# Substitutions in a nanobody directed at an IS110 family transposase

The target is an IS110 family transposase from Streptococcaceae.

Target sequence: MKDALLIARKLRSDETPERYQNDERMNELKELTRYQNRLIQDRSKNKNLYVRLLDIVFPELHSVVGDLHNNYVYELLTQYPTPAKIKRARLSSLLNISYLTADKAKNIQEAAVLTIGNLHQL

Starting nanobody, numbered sequentially like the target: EVQLVESGGGLVQPGRSLTLSCAASGFTVSGNGLGWYRQAPGKQRELVAAINRSGTYYADSVKGRFTISRDNAKNSIYLQMNSLRPEDTALYYCARLEPGVSDDNDVWGQGTQVTVSS

Backbone model:
Amino acid sequence: MKDALLIARKLRSDETPERYQNDERMNELKELTRYQNRLIQDRSKNKNLYVRLLDIVFPELHSVVGDLHNNYVYELLTQYPTPAKIKRARLSSLLNISYLTADKAKNIQEAAVLTIGNLHQL
Amino acid sequence: EVQLVESGGGLVQPGRSLTLSCAASGFTVSGNGLGWYRQAPGKQRELVAAINRSGTYYADSVKGRFTISRDNAKNSIYLQMNSLRPEDTALYYCARLEPGVSDDNDVWGQGTQVTVSS
């Protein structure tokens, strides 16, 4: 009779290993979720810093492009990181940017010519 | 390897039409900005038309008469030239548009001559 109770306790303990593995997978999911949340917050901080820096170095750009976070604006500033470089670029060179229209490129160049931004206009 | 080959030039009378072709190899036209340039004797090379994913550009001198287009399946761009005038006479080049502060593109075709005369 007492041996049957020991066998029943052992059978219950065999279920514990599988439940233990599910708890470890749950902890892994929690850690991945926390990492994702940190990446989302870091991206938001970088987007805010980008806007603040542009307000200093090229304040006129926002009104010309409408949305500073369009991919073509990121590509533009990656290739032409200053108003001086944008001012000196020929229209044909700016049109290498896939989603930049000719009218936007002309307007951005005009803004670069007239900018009061903190970068040198040499 | 990386090449642009123009074709379709010729001698035509004023008011007639031509279509220029530019076949690309070694890169895709869909992923790049491309343009048509022309150079008349003794003149500087000028951008005539350009195409990228967002749209087209035309110089004022050809707007309404010329149409640039792209065929991704043939990896080619085209320039449809209507209502040709003697001042359109030039050597026409296809080029891949490049970043930078100059018009010195890395990839050019050999050019195709268009002559418009009576």
């Amino acid at each position: 009779m007492k041996d049957a109770l020991l066998i029943a306790r052992k059978l219950r303990s065999d279920e514990t290993p599988e439940r233990y593995q599910n708890d470890e997978r749950m902890n892994e999911l929690k850690e991945l979720t926390r990492y994702q949340n940190r990446l989302i917050q870091d991206r938001s901080k970088n987007k805010n810093l980008y806007v603040r820096l542009l307000d200093i170095v090229f304040p006129e750009l926002h009104s010309v492009v409408g949305d500073l976070h369009n991919n073509y604006v990121y590509e533009l500033l990656t290739q032409y990181p200053t108003p001086a470089k944008i001012k000196r670029a020929r229209l044909s060179s700016l049109l290498n940017i896939s989603y930049l229209t000719a009218d936007k490129a002309k307007n951005i160049q005009e803004a670069a010519v007239l900018t009061i931004g903190n970068l040198h206009q040499l | 390897e990386v090449q642009l080959v123009e074709s379709g030039g010729g001698l035509v009378q004023p008011g007639r039409s031509l279509t220029l072709s530019c076949a690309a190899s070694g890169f895709t036209v869909s992923g790049n900005g491309l343009g048509w340039y022309r150079q008349a004797p003794g003149k500087q090379r000028e951008l005539v038309a350009a195409i990228n994913r967002s749209g087209t550009y035309y110089a004022d001198s050809v707007k309404g008469r010329f149409t640039i287009s792209r065929d991704n399946a043939k990896n080619s761009i085209y320039l449809q030239m209507n209502s040709l005038r003697p001042e359109d006479t030039a050597l026409y080049y296809c080029a891949r548009l490049e970043p930078g502060v100059s018009d010195d593109n890395d990839v050019w075709g050999q050019g195709t001559q268009v002559t418009v005369s009576s």

All structures and effects on binding described here come from computation, and none from experiment.

Mutant 1. L97Y+G100R+V101Y enlarges three residues in the binder's CDR3 loop. In the starting design, which is the first reference, Leu97 lies against target Ser92, Leu95 and Asn96, the Gly100 backbone hydrogen-bonds to target Tyr80, and Val101 touches target Arg88. Predicted binding is greatly reduced. No reliable complex emerges; crowding is plausible, but no single substitution can be blamed.

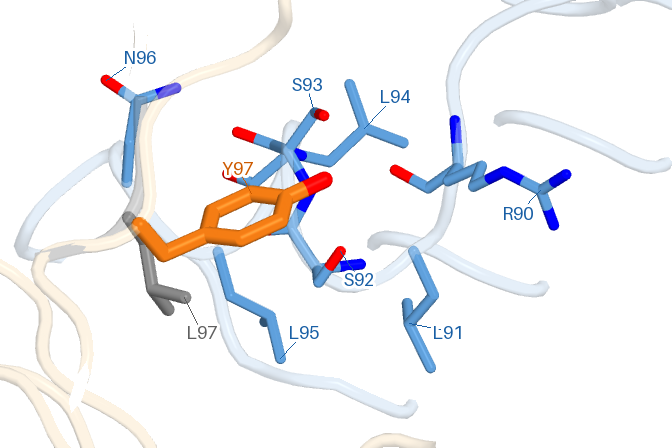
L97Y overlaid on the reference pose near target Ser92, Leu95 and Asn96, with the old side chain gray, the new one orange and target residues blue. Only one of the repeated predictions is pictured each time, with dashes for its possible hydrogen bonds; the description keeps to bonds found in a majority of the models.

Mutant 2. G33A+V101F+D103E alters binder Val101, which rests on target Arg88, and two marginal contacts: Gly33 with target Leu95 and Asn96, and Asp103 with target Arg90. This is a far poorer predicted binder. Its placement on the target is uncertain, leaving the cause unresolved.

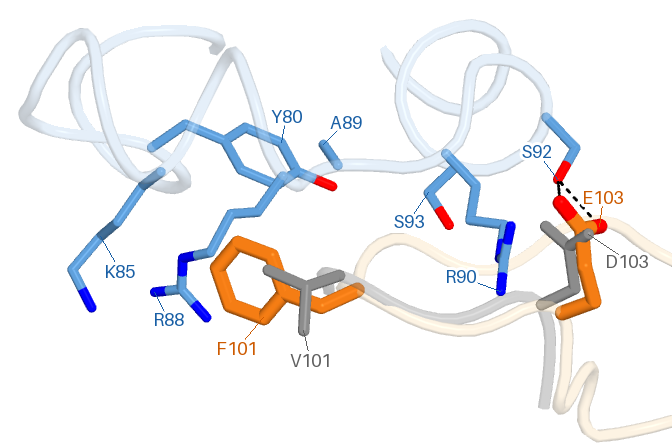
V101F and D103E with target Tyr80, Lys85, Arg88 and Arg90.

Mutant 3. N52D+S54G+E98D centers on CDR2. Binder Asn52 hydrogen-bonds to the target backbone at Leu95, Ile97 and Leu100, Ser54 bonds to it at Ser98 and Leu100, and Glu98 grazes target Ser93 and Asn96. The combination is computed to be strongly unfavorable, with no dependable pose. Aspartate lacks asparagine's side-chain hydrogen-bond donor, which may contribute.

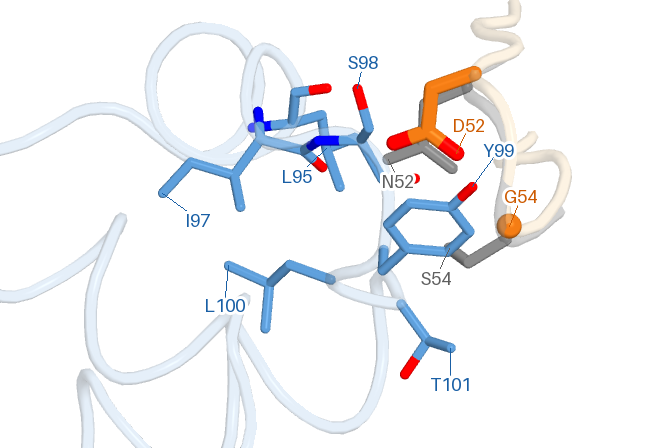
N52D and S54G overlaid on the reference pose beside target Leu95, Ile97, Ser98 and Leu100.

Mutant 4. S54P+E98P+P99L replaces the same binder Ser54 and Glu98, along with Pro99, which sits against target Gln79 and Asn96. The mutant is far inferior by the score and cannot be placed with confidence. Proline restricts the backbone and lacks an amide hydrogen, so adding two and removing another may distort both loops.

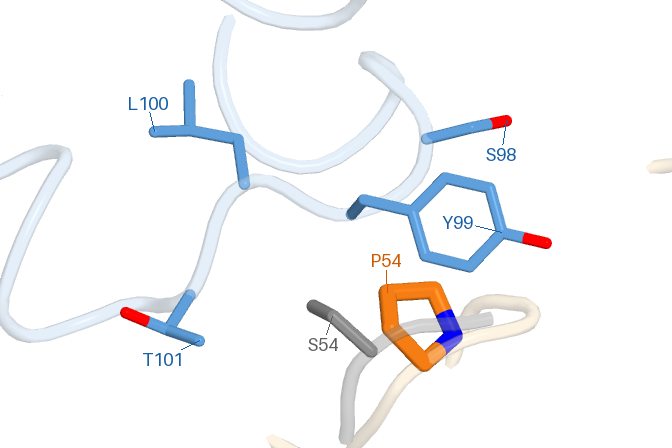
S54P with target Ser98 through Thr101.

Mutant 5. V101Y alone changes the CDR3 valine that touches target Arg88. Predicted binding is improved, and this mutant becomes the reference. Tyr101 keeps that contact and also reaches target Tyr80, Lys85 and Ala89, while binder Ser54 gains contact with target Thr101. The ring probably covers surface that valine cannot reach, such as the long hydrocarbon stems of lysine and arginine. V101Y by itself therefore does not account for mutant 1.

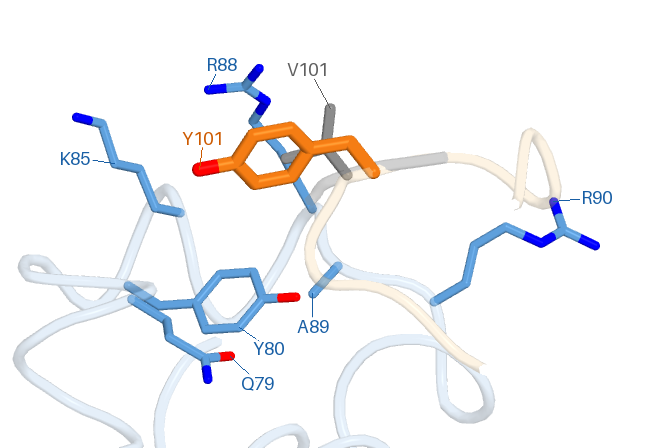
V101Y among target Tyr80, Lys85, Arg88 and Ala89.

Mutant 6. N52M+S54R+S102G replaces the binder's backbone-bonding Asn52, Ser54 beside target Ser98, Tyr99 and Thr101, and Ser102, which skims target Arg90 and Ser93. The result is a much poorer predicted binder with no reliable pose. Lost hydrogen bonds and added bulk in CDR2 are both possible causes.

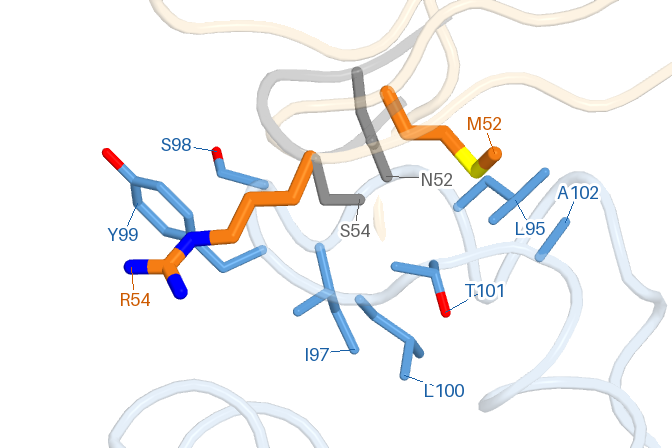
S54R and N52M overlaid on the reference pose near target Leu95 and Ile97 through Ala102.

Mutant 7. S54K changes only binder Ser54, which shares a backbone hydrogen bond with target Ser98 and lies against target Tyr99 and Thr101. Predicted binding is sharply reduced. The complex is no longer modelled with confidence, which suggests that a long, positively charged side chain fits badly beside this target loop.

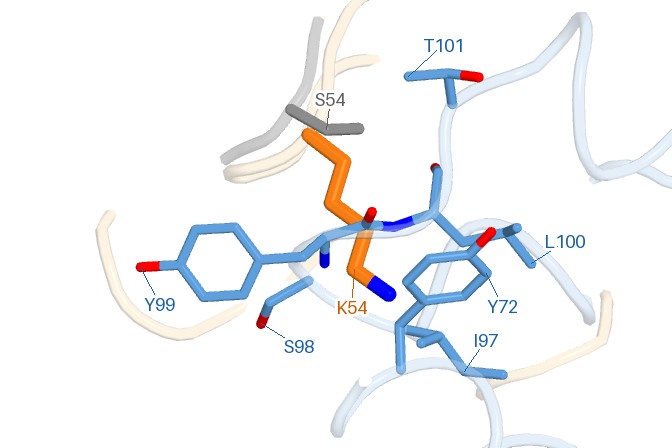
S54K overlaid on the reference pose with target Tyr72 and Ile97 through Thr101.

Mutant 8. S54G removes the side chain of that same serine, next to target Tyr99 and Thr101. The substitution is computed to be favorable and is carried into the reference. Gly54 only brushes those two residues. Binder residues 53 and 54 both lose their backbone bonds to target Ser98, and binder Asn52 no longer rests on it. These losses do not explain the gain, although glycine's small size and flexibility may relieve strain in the turn.

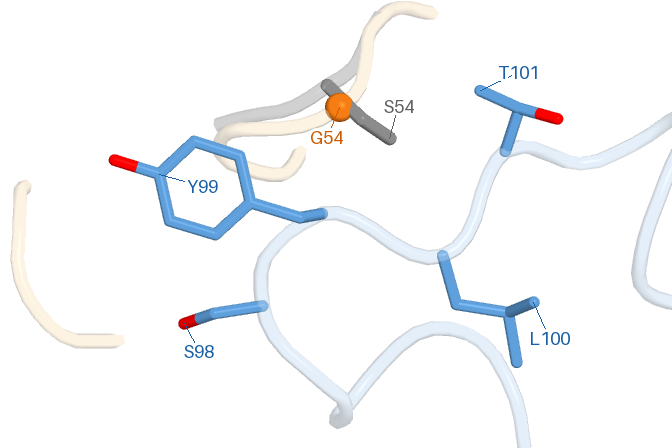
S54G beside target Ser98, Tyr99, Leu100 and Thr101.

Mutant 9. S102D puts a negative charge in CDR3, where serine lightly touches target Arg90 and Ser93. Predicted binding is essentially unchanged, so the reference keeps serine. Asp102 makes the same faint contacts, apparently sitting too far out to pair usefully with the arginine.

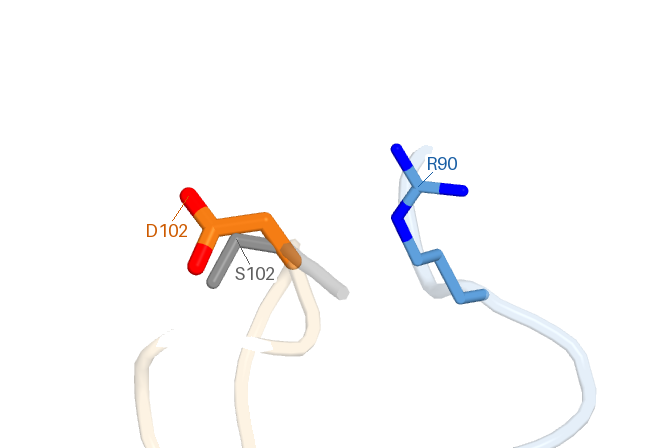
S102D and target Arg90.

Mutant 10. G31L+N52D+E98P replaces binder Gly31, which grazes target Ser98, Asn52 with its bonds to the target backbone, and Glu98, whose backbone now bonds to target Ser93. The mutant is far inferior by the score, and its pose is uncertain. Sharing N52D with mutant 3 casts suspicion on the aspartate, but both mutants also alter binder Glu98.

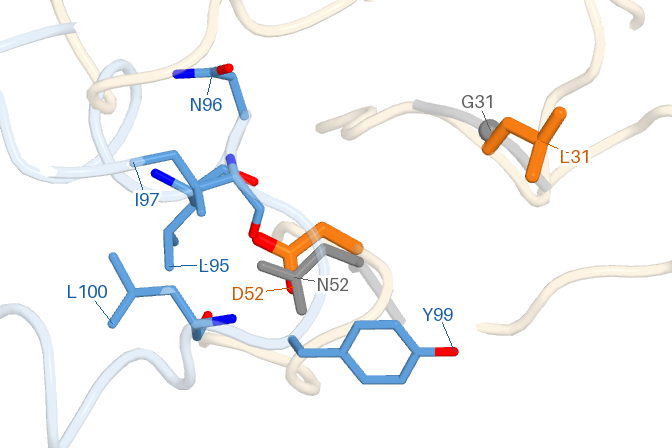
N52D and G31L overlaid on the reference pose near target Leu95, Ile97, Tyr99 and Leu100.

Mutant 11. Y57I exchanges the CDR2 tyrosine that lies across target Leu91, Leu95, Ala102 and Lys106. It is computed to be highly unfavorable and yields no trustworthy complex. Isoleucine is hydrophobic, but its short, branched shape probably cannot span this largely nonpolar patch as a flat ring does.

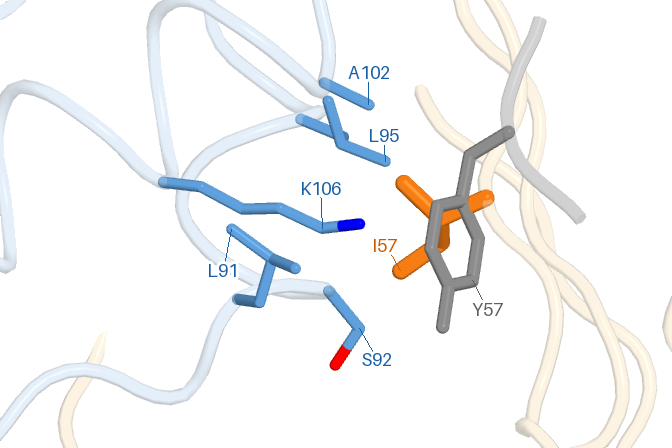
Y57I with target Leu91, Leu95, Ala102 and Lys106.

Mutant 12. L97T places a small polar residue in CDR3, where leucine meets target Ser92, Leu95 and Asn96. Predicted binding is greatly reduced. With no secure pose to inspect, the likely explanation is that threonine lacks both the reach and the nonpolar surface to fit against this target helix.

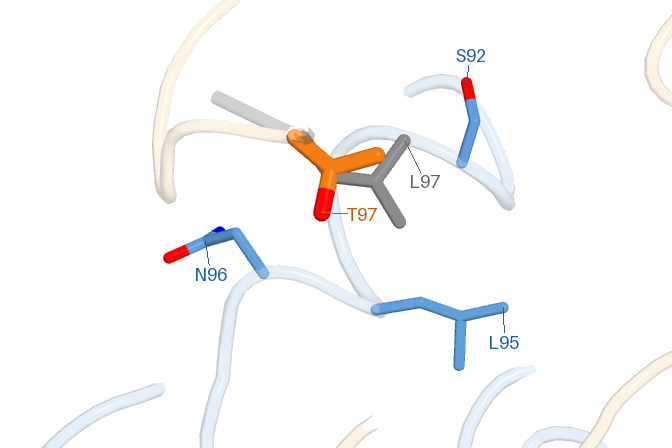
L97T overlaid on the reference pose at target Ser92, Leu95 and Asn96.

Mutant 13. G31N+N32Y+D106F changes three peripheral binder residues. Gly31 in CDR1 grazes target Ser98, while neighboring Asn32 and CDR3 Asp106 make no consistent target contact. This is a better predicted binder, and all three substitutions enter the reference. Phe106 now lies against target Ser92 and Ser93, whereas Asn31 remains marginal and Tyr32 has no lasting contact. The added packing is a plausible source of the gain, but none of the three is tested alone.

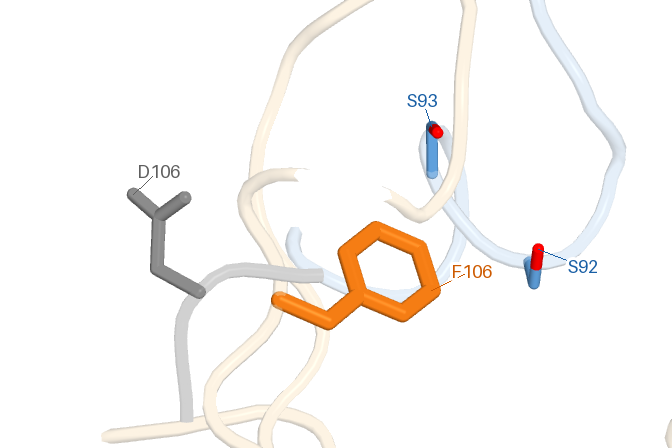
D106F beside target Ser92 and Ser93.

Mutant 14. N52F puts an aromatic ring in place of the binder amide that bonds to the backbone of target Leu95, Ile97 and Leu100. The mutant is a far poorer predicted binder and has no well-defined pose. Phenylalanine's side chain cannot make these bonds and is probably too bulky for the site.

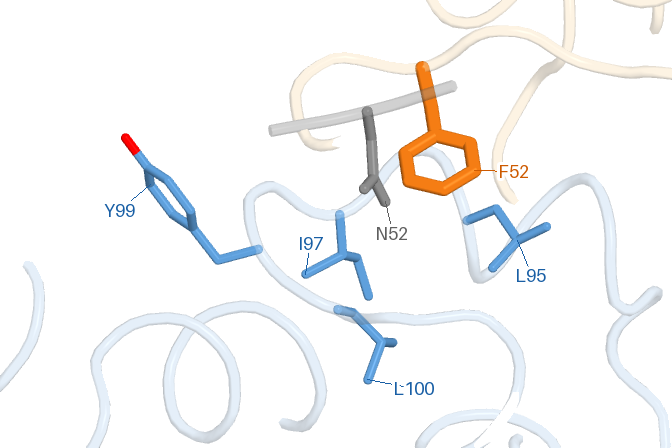
N52F with target Leu95, Ile97, Tyr99 and Leu100.

Mutant 15. L97V shortens the binder leucine on target Ser92, Leu95 and Asn96 while keeping it nonpolar. Predicted binding is reduced, and leucine stays. Val97 touches the same three residues, but binder Leu47 loses contact with target Ser92, and binder Tyr57 with target Leu95. The shorter side chain may disturb the surrounding fit. The penalty is milder than for the similarly shaped threonine, suggesting that both length and nonpolar character matter.

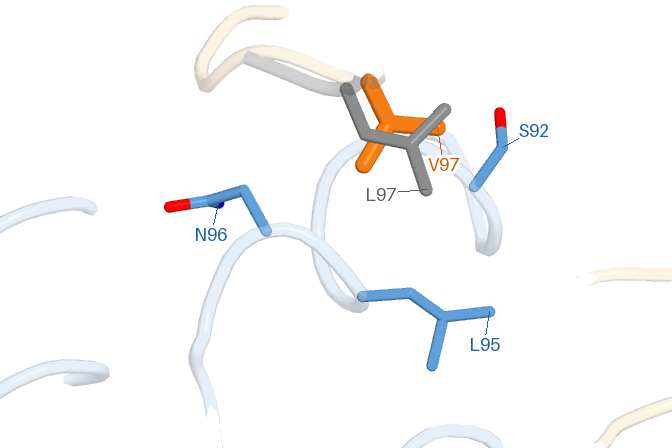
L97V against target Ser92, Leu95 and Asn96.

Mutant 16. N52Q adds one methylene to the binder side chain that bonds to target Leu95, Ile97 and Leu100. The mutant is about equal by the score, and the reference retains asparagine. Gln52 keeps the bonds to the target backbone at Ile97 and Leu100, though not at Leu95. Set beside N52F, this suggests that the amide matters more than its exact reach.

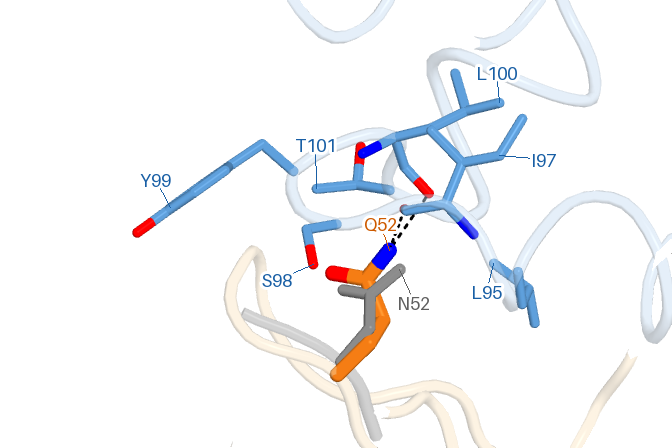
N52Q with target Leu95 and Ile97 through Thr101.

The best design overall is mutant 13, which carries G31N+N32Y+S54G+V101Y+D106F relative to the start. It is a far better predicted binder than the starting nanobody, and its interface is modelled with confidence.

Final sequence: EVQLVESGGGLVQPGRSLTLSCAASGFTVSNYGLGWYRQAPGKQRELVAAINRGGTYYADSVKGRFTISRDNAKNSIYLQMNSLRPEDTALYYCARLEPGYSDDNFVWGQGTQVTVSS

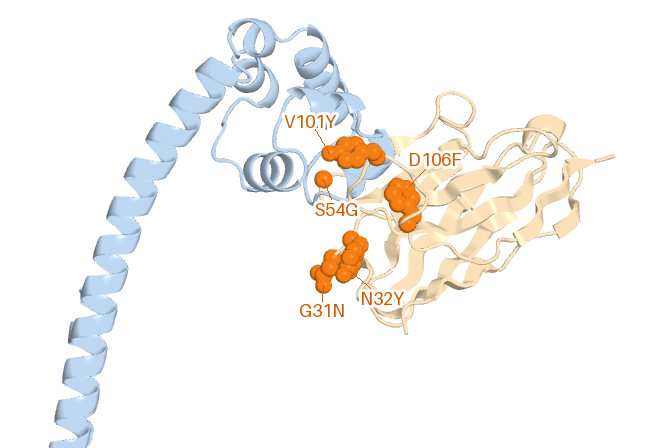
The whole final complex, with the target pale blue, the binder pale orange and side chains that differ from the start as orange spheres.

The predictions favor a binder that covers the target helix around Ser92, Leu95 and Asn96 and hydrogen-bonds to the backbone of the loop that follows. Three binder positions appear central: an amide, asparagine or glutamine, at 52; tyrosine at 57, across the nonpolar patch; and leucine at 97, against the helix. They also favor tyrosine at binder position 101, spanning target Tyr80, Lys85, Arg88 and Ala89, and glycine at binder position 54. Binder Phe106 adds packing on target Ser92 and Ser93, although its benefit is seen only together with G31N and N32Y.

Other contacts support the final model without having been tested individually. Framework Tyr37 and Leu47 engage target Ser92, and binder Arg53 lies on target Ser98 and Tyr99. In CDR3, Pro99 meets target Gln79 and Asn96, the Gly100 backbone bonds to target Tyr80, and Asp103 forms a salt bridge with target Arg90.

On the binder, the predictions disfavor phenylalanine at 52, lysine at 54, isoleucine at 57, and shorter side chains at 97, especially a polar one. A negative charge at 102 brings no computed gain. Every multiple substitution that alters an established contact is strongly unfavorable by the score, so the predictions favor preserving the central side chains and extending aromatic packing at the edges of the interface.